Our target was a STAS/SEC14 domain-containing protein from Cytophagales, or possibly a single domain of it.

The target sequence was: MLYQNERKTFLIEEVILTDPHVSDNQETKIKKALRLYLIGRLTVEEHREGFETYFEMFRDGNYTHAIFDYLKLEYDPPQSRAWFVTSYVPRYGRELKERECYVAVIEPSNMFQKMTTSLIGGSIQKIYNNLHISYFSDIEKGQNWLLKQ

The site was a largely helical surface, with hydrophobic side chains flanked by a few basic ones. Against it stood a 79-residue minibinder, making contact through its first two helices and the loop between them.

The starting design was: KKAAKAFAKELLEFAEEVVKLPGESSDNDELVELVVKEAFAAGKKLLKENGIDPKKFKKRMKKIMSALEKKIEKKKKKQ

The two are predicted to dock like this:
Amino acid sequence: MLYQNERKTFLIEEVILTDPHVSDNQETKIKKALRLYLIGRLTVEEHREGFETYFEMFRDGNYTHAIFDYLKLEYDPPQSRAWFVTSYVPRYGRELKERECYVAVIEPSNMFQKMTTSLIGGSIQKIYNNLHISYFSDIEKGQNWLLKQ
Amino acid sequence: KKAAKAFAKELLEFAEEVVKLPGESSDNDELVELVVKEAFAAGKKLLKENGIDPKKFKKRMKKIMSALEKKIEKKKKKQ
Repeated sequence: MLYQNERKTFLIEEVILTDPHVSDNQETKIKKALRLYLIGRLTVEEHREGFETYFEMFRDGNYTHAIFDYLKLEYDPPQSRAWFVTSYVPRYGRELKERECYVAVIEPSNMFQKMTTSLIGGSIQKIYNNLHISYFSDIEKGQNWLLKQ
Repeated sequence: KKAAKAFAKELLEFAEEVVKLPGESSDNDELVELVVKEAFAAGKKLLKENGIDPKKFKKRMKKIMSALEKKIEKKKKKQ
């Protein structure tokens, strides 16, 4: 685990993806993704610290493939969602505008969280054409999609 | 029906917080405007699908939209 906060509501790990299309080109056989987890009920501080840490790792580690694992997310504050839209996403889109990024979102089970996640992600893609976001009910489907990117 | 009202209220609270927070750039304004409009559309659709009178929702939506338009207009004058 590359990062975990005290209450373990925000986790970050590296995931190694194996390209199913094996070829003589060695650089296309292995892909890596940076996976974050939101778990339970986050505070504003936990959400911000975790996402700021994730962005730094993603940017500085030269990642292009992300997994946002929300499967166990129960609640994040409205203030955190607003900060994500107003500050986090614009920084991500601006600082990484030369990088094509692919985000697999593992959907939360909660209907409201699923709806707000989809709404935010849909809006993001309309504004930032270098951020490609897709939604999945489970991790294996998300990983398979990322391998094709 | 009760869950639908709660979700619509949370969408308005989210939109209000989005409008209150300072943005970093002009492309932030585009995202903010789109997210707020999408939240309003989702909330209206949710209330309509559940047979709920949208009058209170629309009244609060208008207040938030007026605040957003004022915020965007102030940024244009600084250009």

Every structure and binding effect here came from computer prediction, so each is a plausible estimate and none a measurement. Substitutions were always in the binder, and each variant was compared with the baseline, the best design up to that point.

We began with E10P and V35L. E10, in helix 1, had rested on target F112, and V35, in helix 2, on target V85. Carrying both, the binder was predicted to attach far less firmly, and no reliable pose emerged. Proline may have disrupted the helix, or leucine crowded the interface.

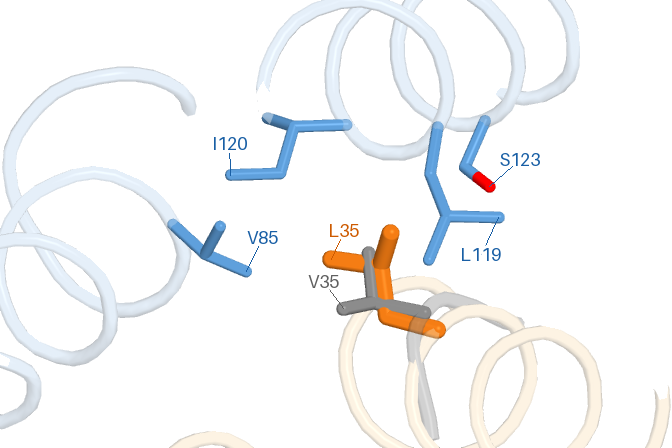
V35L is shown near target V85, L119, I120 and S123, with the old side chain gray, the new one orange and target residues blue. In every panel, a dashed line is a polar contact in that particular model; only those that persist from model to model count as bonds in the text.

Next came F7I and E38I. F7 had touched target F112, while E38 lay against target L119 and formed a salt bridge with K126. The predicted verdict was a severely impaired binder, with no dependable placement. Losing an aromatic contact or a charge pair could each have contributed.

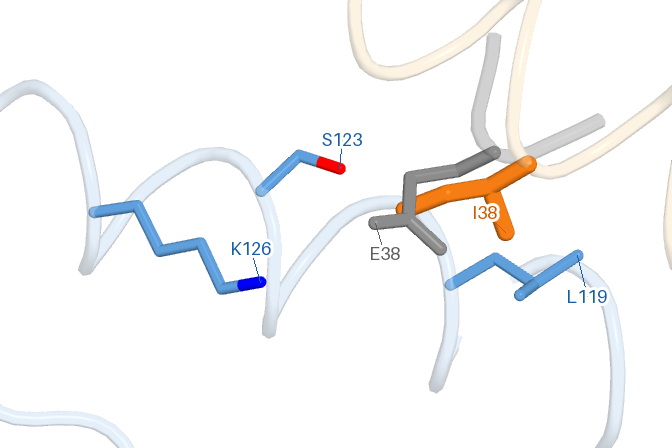
E38I is shown with target L119, S123 and K126.

L31V altered a helix 2 leucine nestled among target V85, V89, S123, I124 and I127. With it installed, the binder was expected to be inferior. Valine reached only I127 and Y128, which suggested that it was too short to fill this hydrophobic pocket.

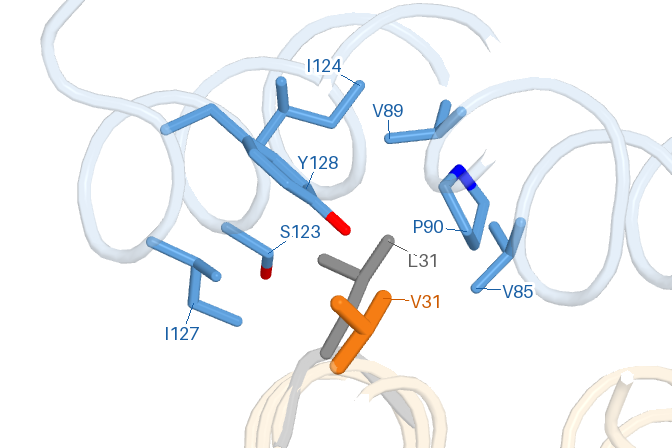
L31V is shown among target V85, V89, I124, I127 and Y128.

E30L and L34I came together in helix 2, where E30 had touched target I127, and L34 had touched S123, K126 and I127. Carrying the pair, the binder was predicted to hold less firmly. Both new residues kept the same partners, so the contacts did not explain the decline.

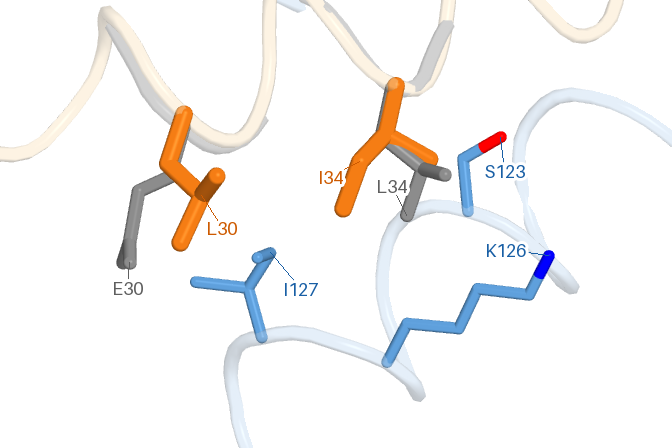
E30L and L34I are shown beside target S123, K126 and I127.

Another variant combined F14V with L34M. F14 had spanned target R81, A82, V85 and I120, and L34 lay along S123, K126 and I127. The computed verdict was an impaired binder. Methionine kept leucine's partners, but V14 reached only target P78. Binder V18 picked up target V85, while binder E24 lost its salt bridge to R94. Removing the broad ring was a plausible cause, though it was not tested alone.

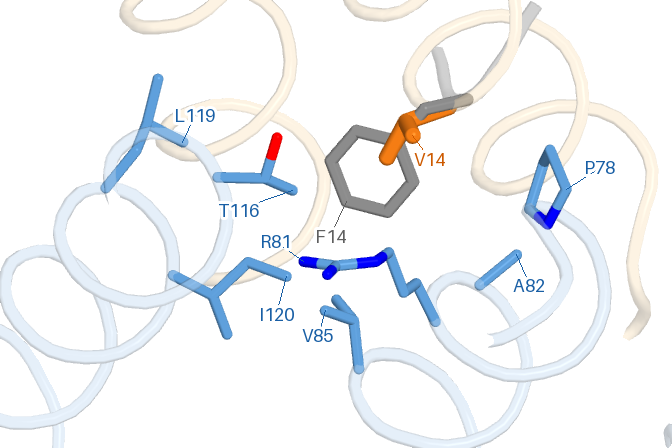
F14V is shown with target P78, R81, A82, V85 and I120.

K5I replaced a helix 1 lysine that had no lasting contact with the target. With it installed, the binder was predicted to be about equivalent. Isoleucine found no partner either, as one might expect away from the interface.

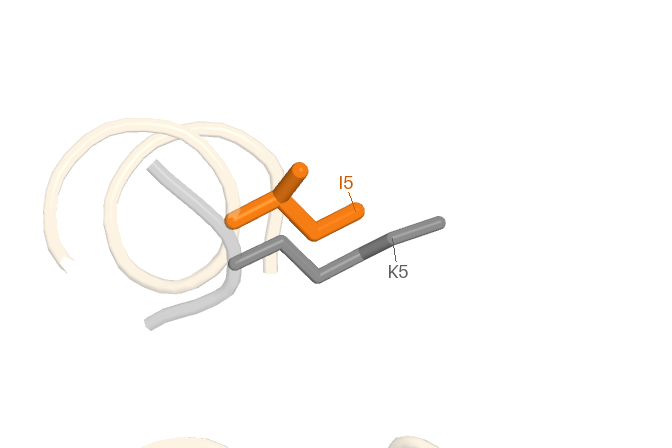
K5I is shown with no target residue near enough to draw.

L34F and E38L changed the helix 2 pair that had covered target L119, S123, K126 and I127. Carrying them, the binder was expected to attach far more weakly, and it could not be placed with confidence. The ring may have been too bulky, and position 38 again lacked a charge to pair with K126.

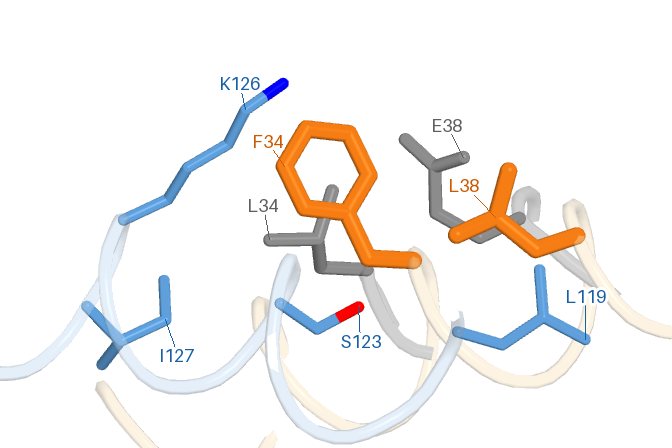
L34F and E38L are shown with target L119, S123, K126 and I127.

L11F enlarged a helix 1 residue that had leaned on target F112. The predicted verdict was an equivalent binder, so the starting design remained the baseline. The ring kept F112 and added target M115, apparently fitting without much benefit by itself.

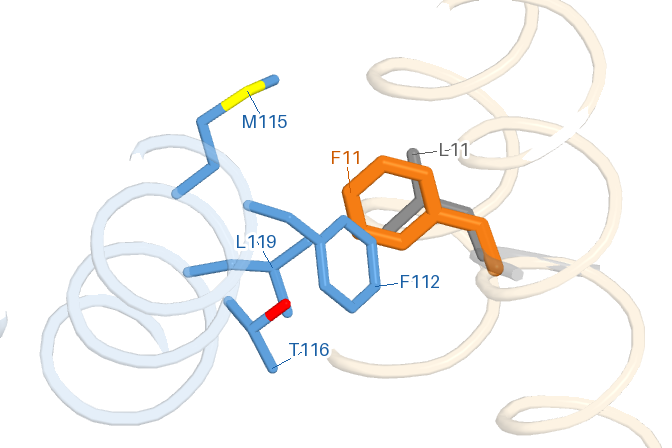
L11F is shown near target F112, M115, T116 and L119.

Then came L21F and L31W. L21 had touched target A82, W83 and T86, and L31 sat in the pocket between V85 and I127. With both installed, the binder was predicted to be greatly inferior. Tryptophan actually reached more target residues and hydrogen-bonded to the backbone of V85, while binder V32 and E38 found target T86 and S123, respectively. However, F21 lost target T86, binder F14 lost I120, and E38 lost L119. The larger rings may have pushed the surrounding packing out of register.

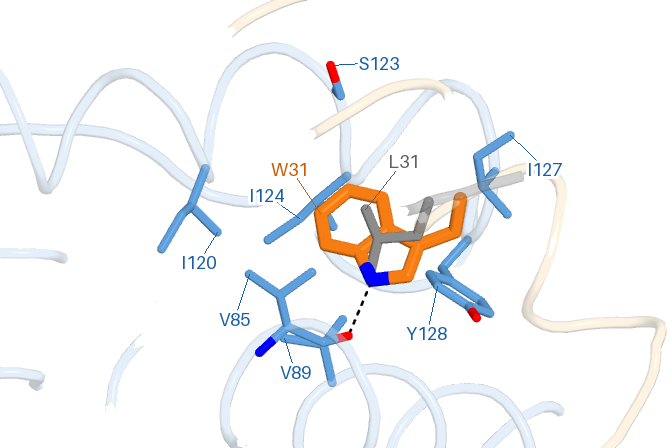
L31W is shown among target V85, V89, I120, I124, I127 and Y128.

F14H and V35A changed two residues that had shared target V85, with F14 also covering R81, A82 and I120. Carrying both, the binder was predicted to grip far less firmly, and its pose was unresolved. A more polar ring and a smaller side chain probably both gave less hydrophobic cover.

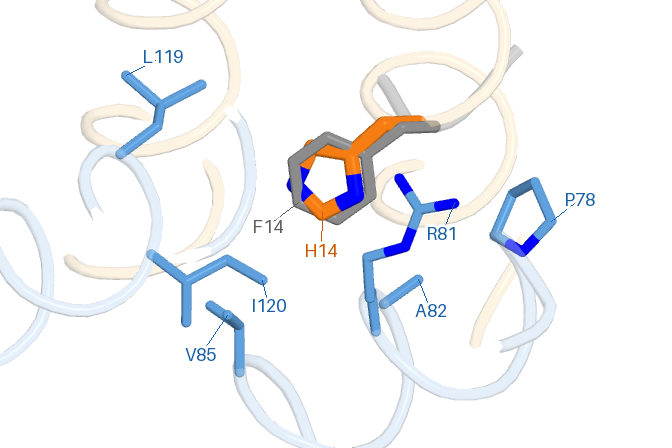
F14H is shown with target R81, A82, V85 and I120.

F7L and V35H revisited the contacts with target F112 and V85, respectively. The computed verdict was a badly impaired binder, again without a trustworthy pose. Histidine may have suited this nonpolar patch poorly, although the loss of the F7 ring could also have been responsible.

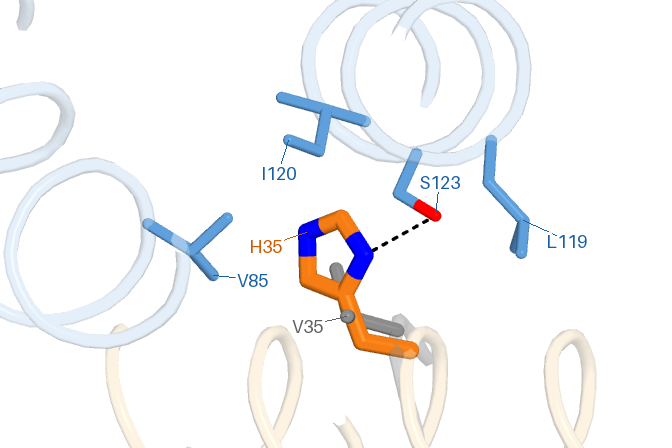
V35H is shown near target V85, L119, I120 and S123.

L11F returned alongside V18I, in helix 1, where L11 had touched target F112 and V18 had touched A82. With the two installed, the binder was predicted to be superior, and it became the baseline. F11 again added target M115, and I18 added T86. Binder V32 and L46 also reached T86 and M115, respectively. Since L11F alone had made little difference, the gain probably came from isoleucine's extra methylene, either by itself or together with the ring.

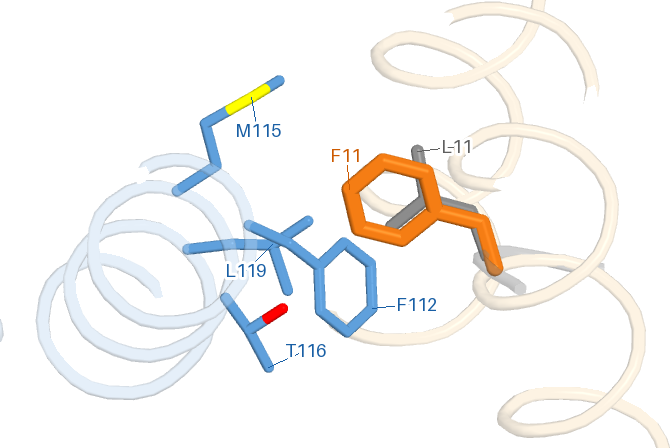
L11F is shown with target F112, M115, T116 and L119.

On that baseline, P22V replaced a proline at the end of helix 1 that had no stable target contact. Carrying it, the binder was expected to attach more firmly, and this variant became the baseline. Valine made no stable contact either, but binder F11 now reached target L119. The effect was presumably indirect, perhaps a relaxation of the backbone that let the helix settle.

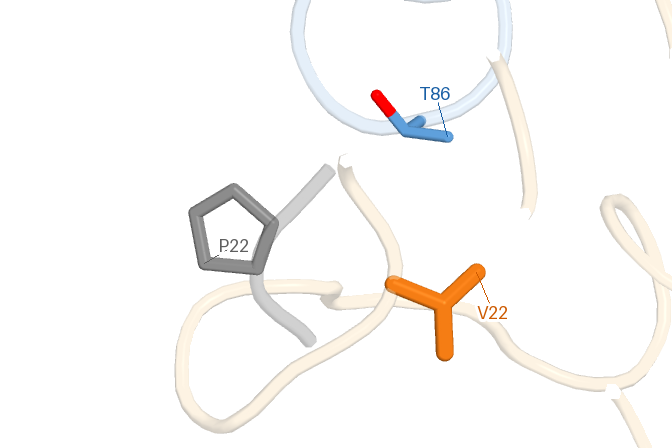
P22V is shown near target T86, with the earlier binder overlaid on the new pose.

E17I and L46R followed. E17, in helix 1, had lain against target P78 and Q79, while L46, in helix 2, only grazed M115. The predicted verdict was an impaired binder. I17 added target A82, R46 lay against M115, and binder I18 regained a touch on T86, but binder F14 lost V85. That loss may have outweighed the additions, and a charge may have been unwelcome beside methionine.

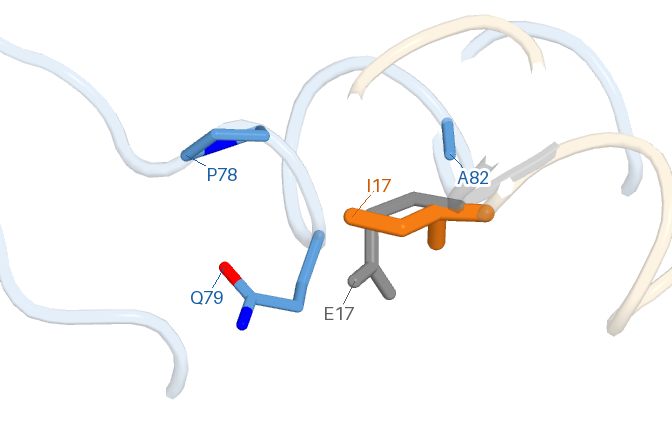
E17I is shown with target P78, Q79 and A82.

D27S was paired with K48E. D27, in the loop, had touched target P90 and formed a salt bridge with R94, while K48, in helix 2, had no regular partner. With both installed, the binder was predicted to be superior, and both entered the baseline. S27 lay against target T86 instead, binder N28 left P90, and E48 made no lasting contact. The contacts offered no clear explanation. The loop may have seated better, or the extra negative charge may have complemented the site's basic residues.

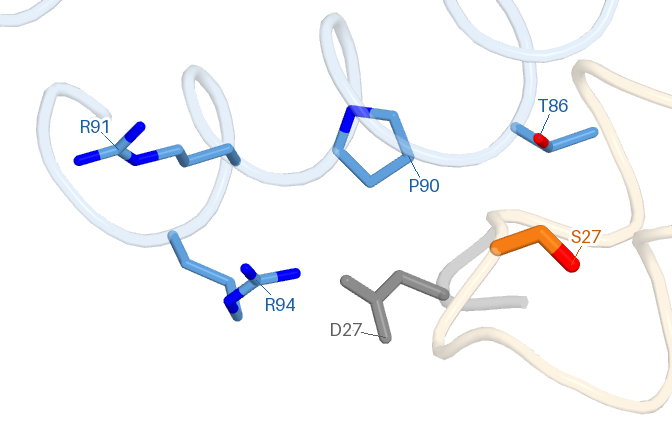
D27S is shown with target T86, P90, R91 and R94.

E13A and S25D altered two marginal contacts, E13 in helix 1 brushing target P78, and S25 in the loop brushing T86 and S87. Carrying the pair, the binder was predicted to attach less firmly. Neither new residue held a contact, and binder S27 lost target T86. Aspartate may have unsettled the loop, though the two effects were not separated.

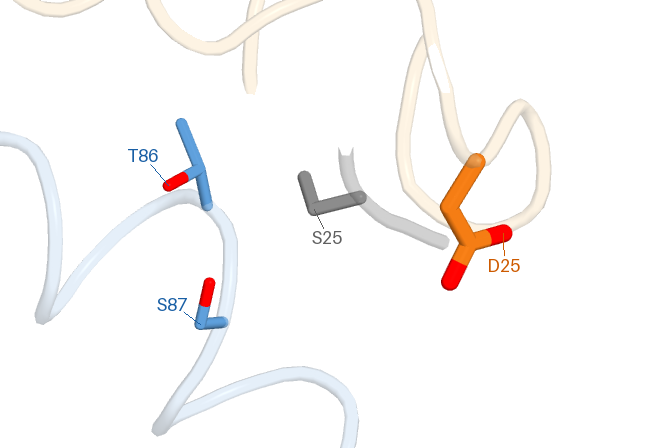
S25D is shown beside target T86 and S87.

K75E reversed a charge in helix 3, which was away from the target at this position. The computed verdict was a roughly equivalent binder, and the baseline stood. E75 touched nothing on the target. Elsewhere, binder I18 met target T86, S25 hydrogen-bonded to S87, and S26 made a backbone hydrogen bond with R94, perhaps just small variations in pose.

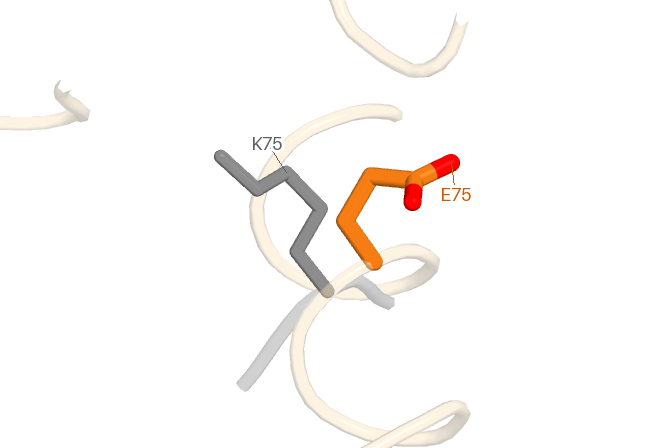
K75E is shown with no target residue close enough to appear.

The best design overall therefore carried L11F, V18I, P22V, D27S and K48E. It was predicted to bind far better than the starting design, with a confidently modelled interface.

Its sequence was: KKAAKAFAKEFLEFAEEIVKLVGESSSNDELVELVVKEAFAAGKKLLEENGIDPKKFKKRMKKIMSALEKKIEKKKKKQ

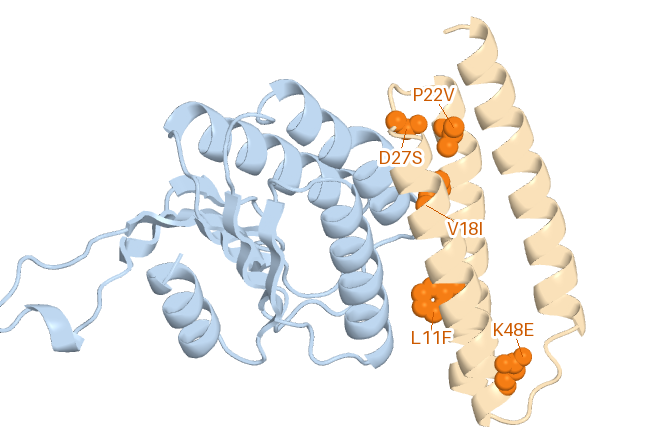
The whole final complex is shown with the target pale blue, the binder pale orange and the side chains changed from the start as orange spheres.

So what did this target want? The predictions favored a hydrophobic face along helix 1, with F7 and F11 around target F112, the F14 ring across R81, A82, V85 and I120, and I18 and L21 over A82. On helix 2, they favored medium-sized aliphatic residues, with L31 in the pocket between target V85 and I127, L34 beside it, and V35 on V85. Polar residues lined the edges, with binder E10 pairing with target R81 and S26 hydrogen-bonding to R94. Glutamate also seemed worth keeping at 38, although in the final model it touched target L119 without the K126 salt bridge. Valine was preferred to proline at 22, and S27 was favored together with E48.

The predictions argued against shrinking L31. More tentatively, because these substitutions came in pairs, they argued against large rings at 21, 31 or 34, proline at 10, and replacing F7, F14, V35 or E38. Above all, they favored a snug fit over simply adding bulk or contacts.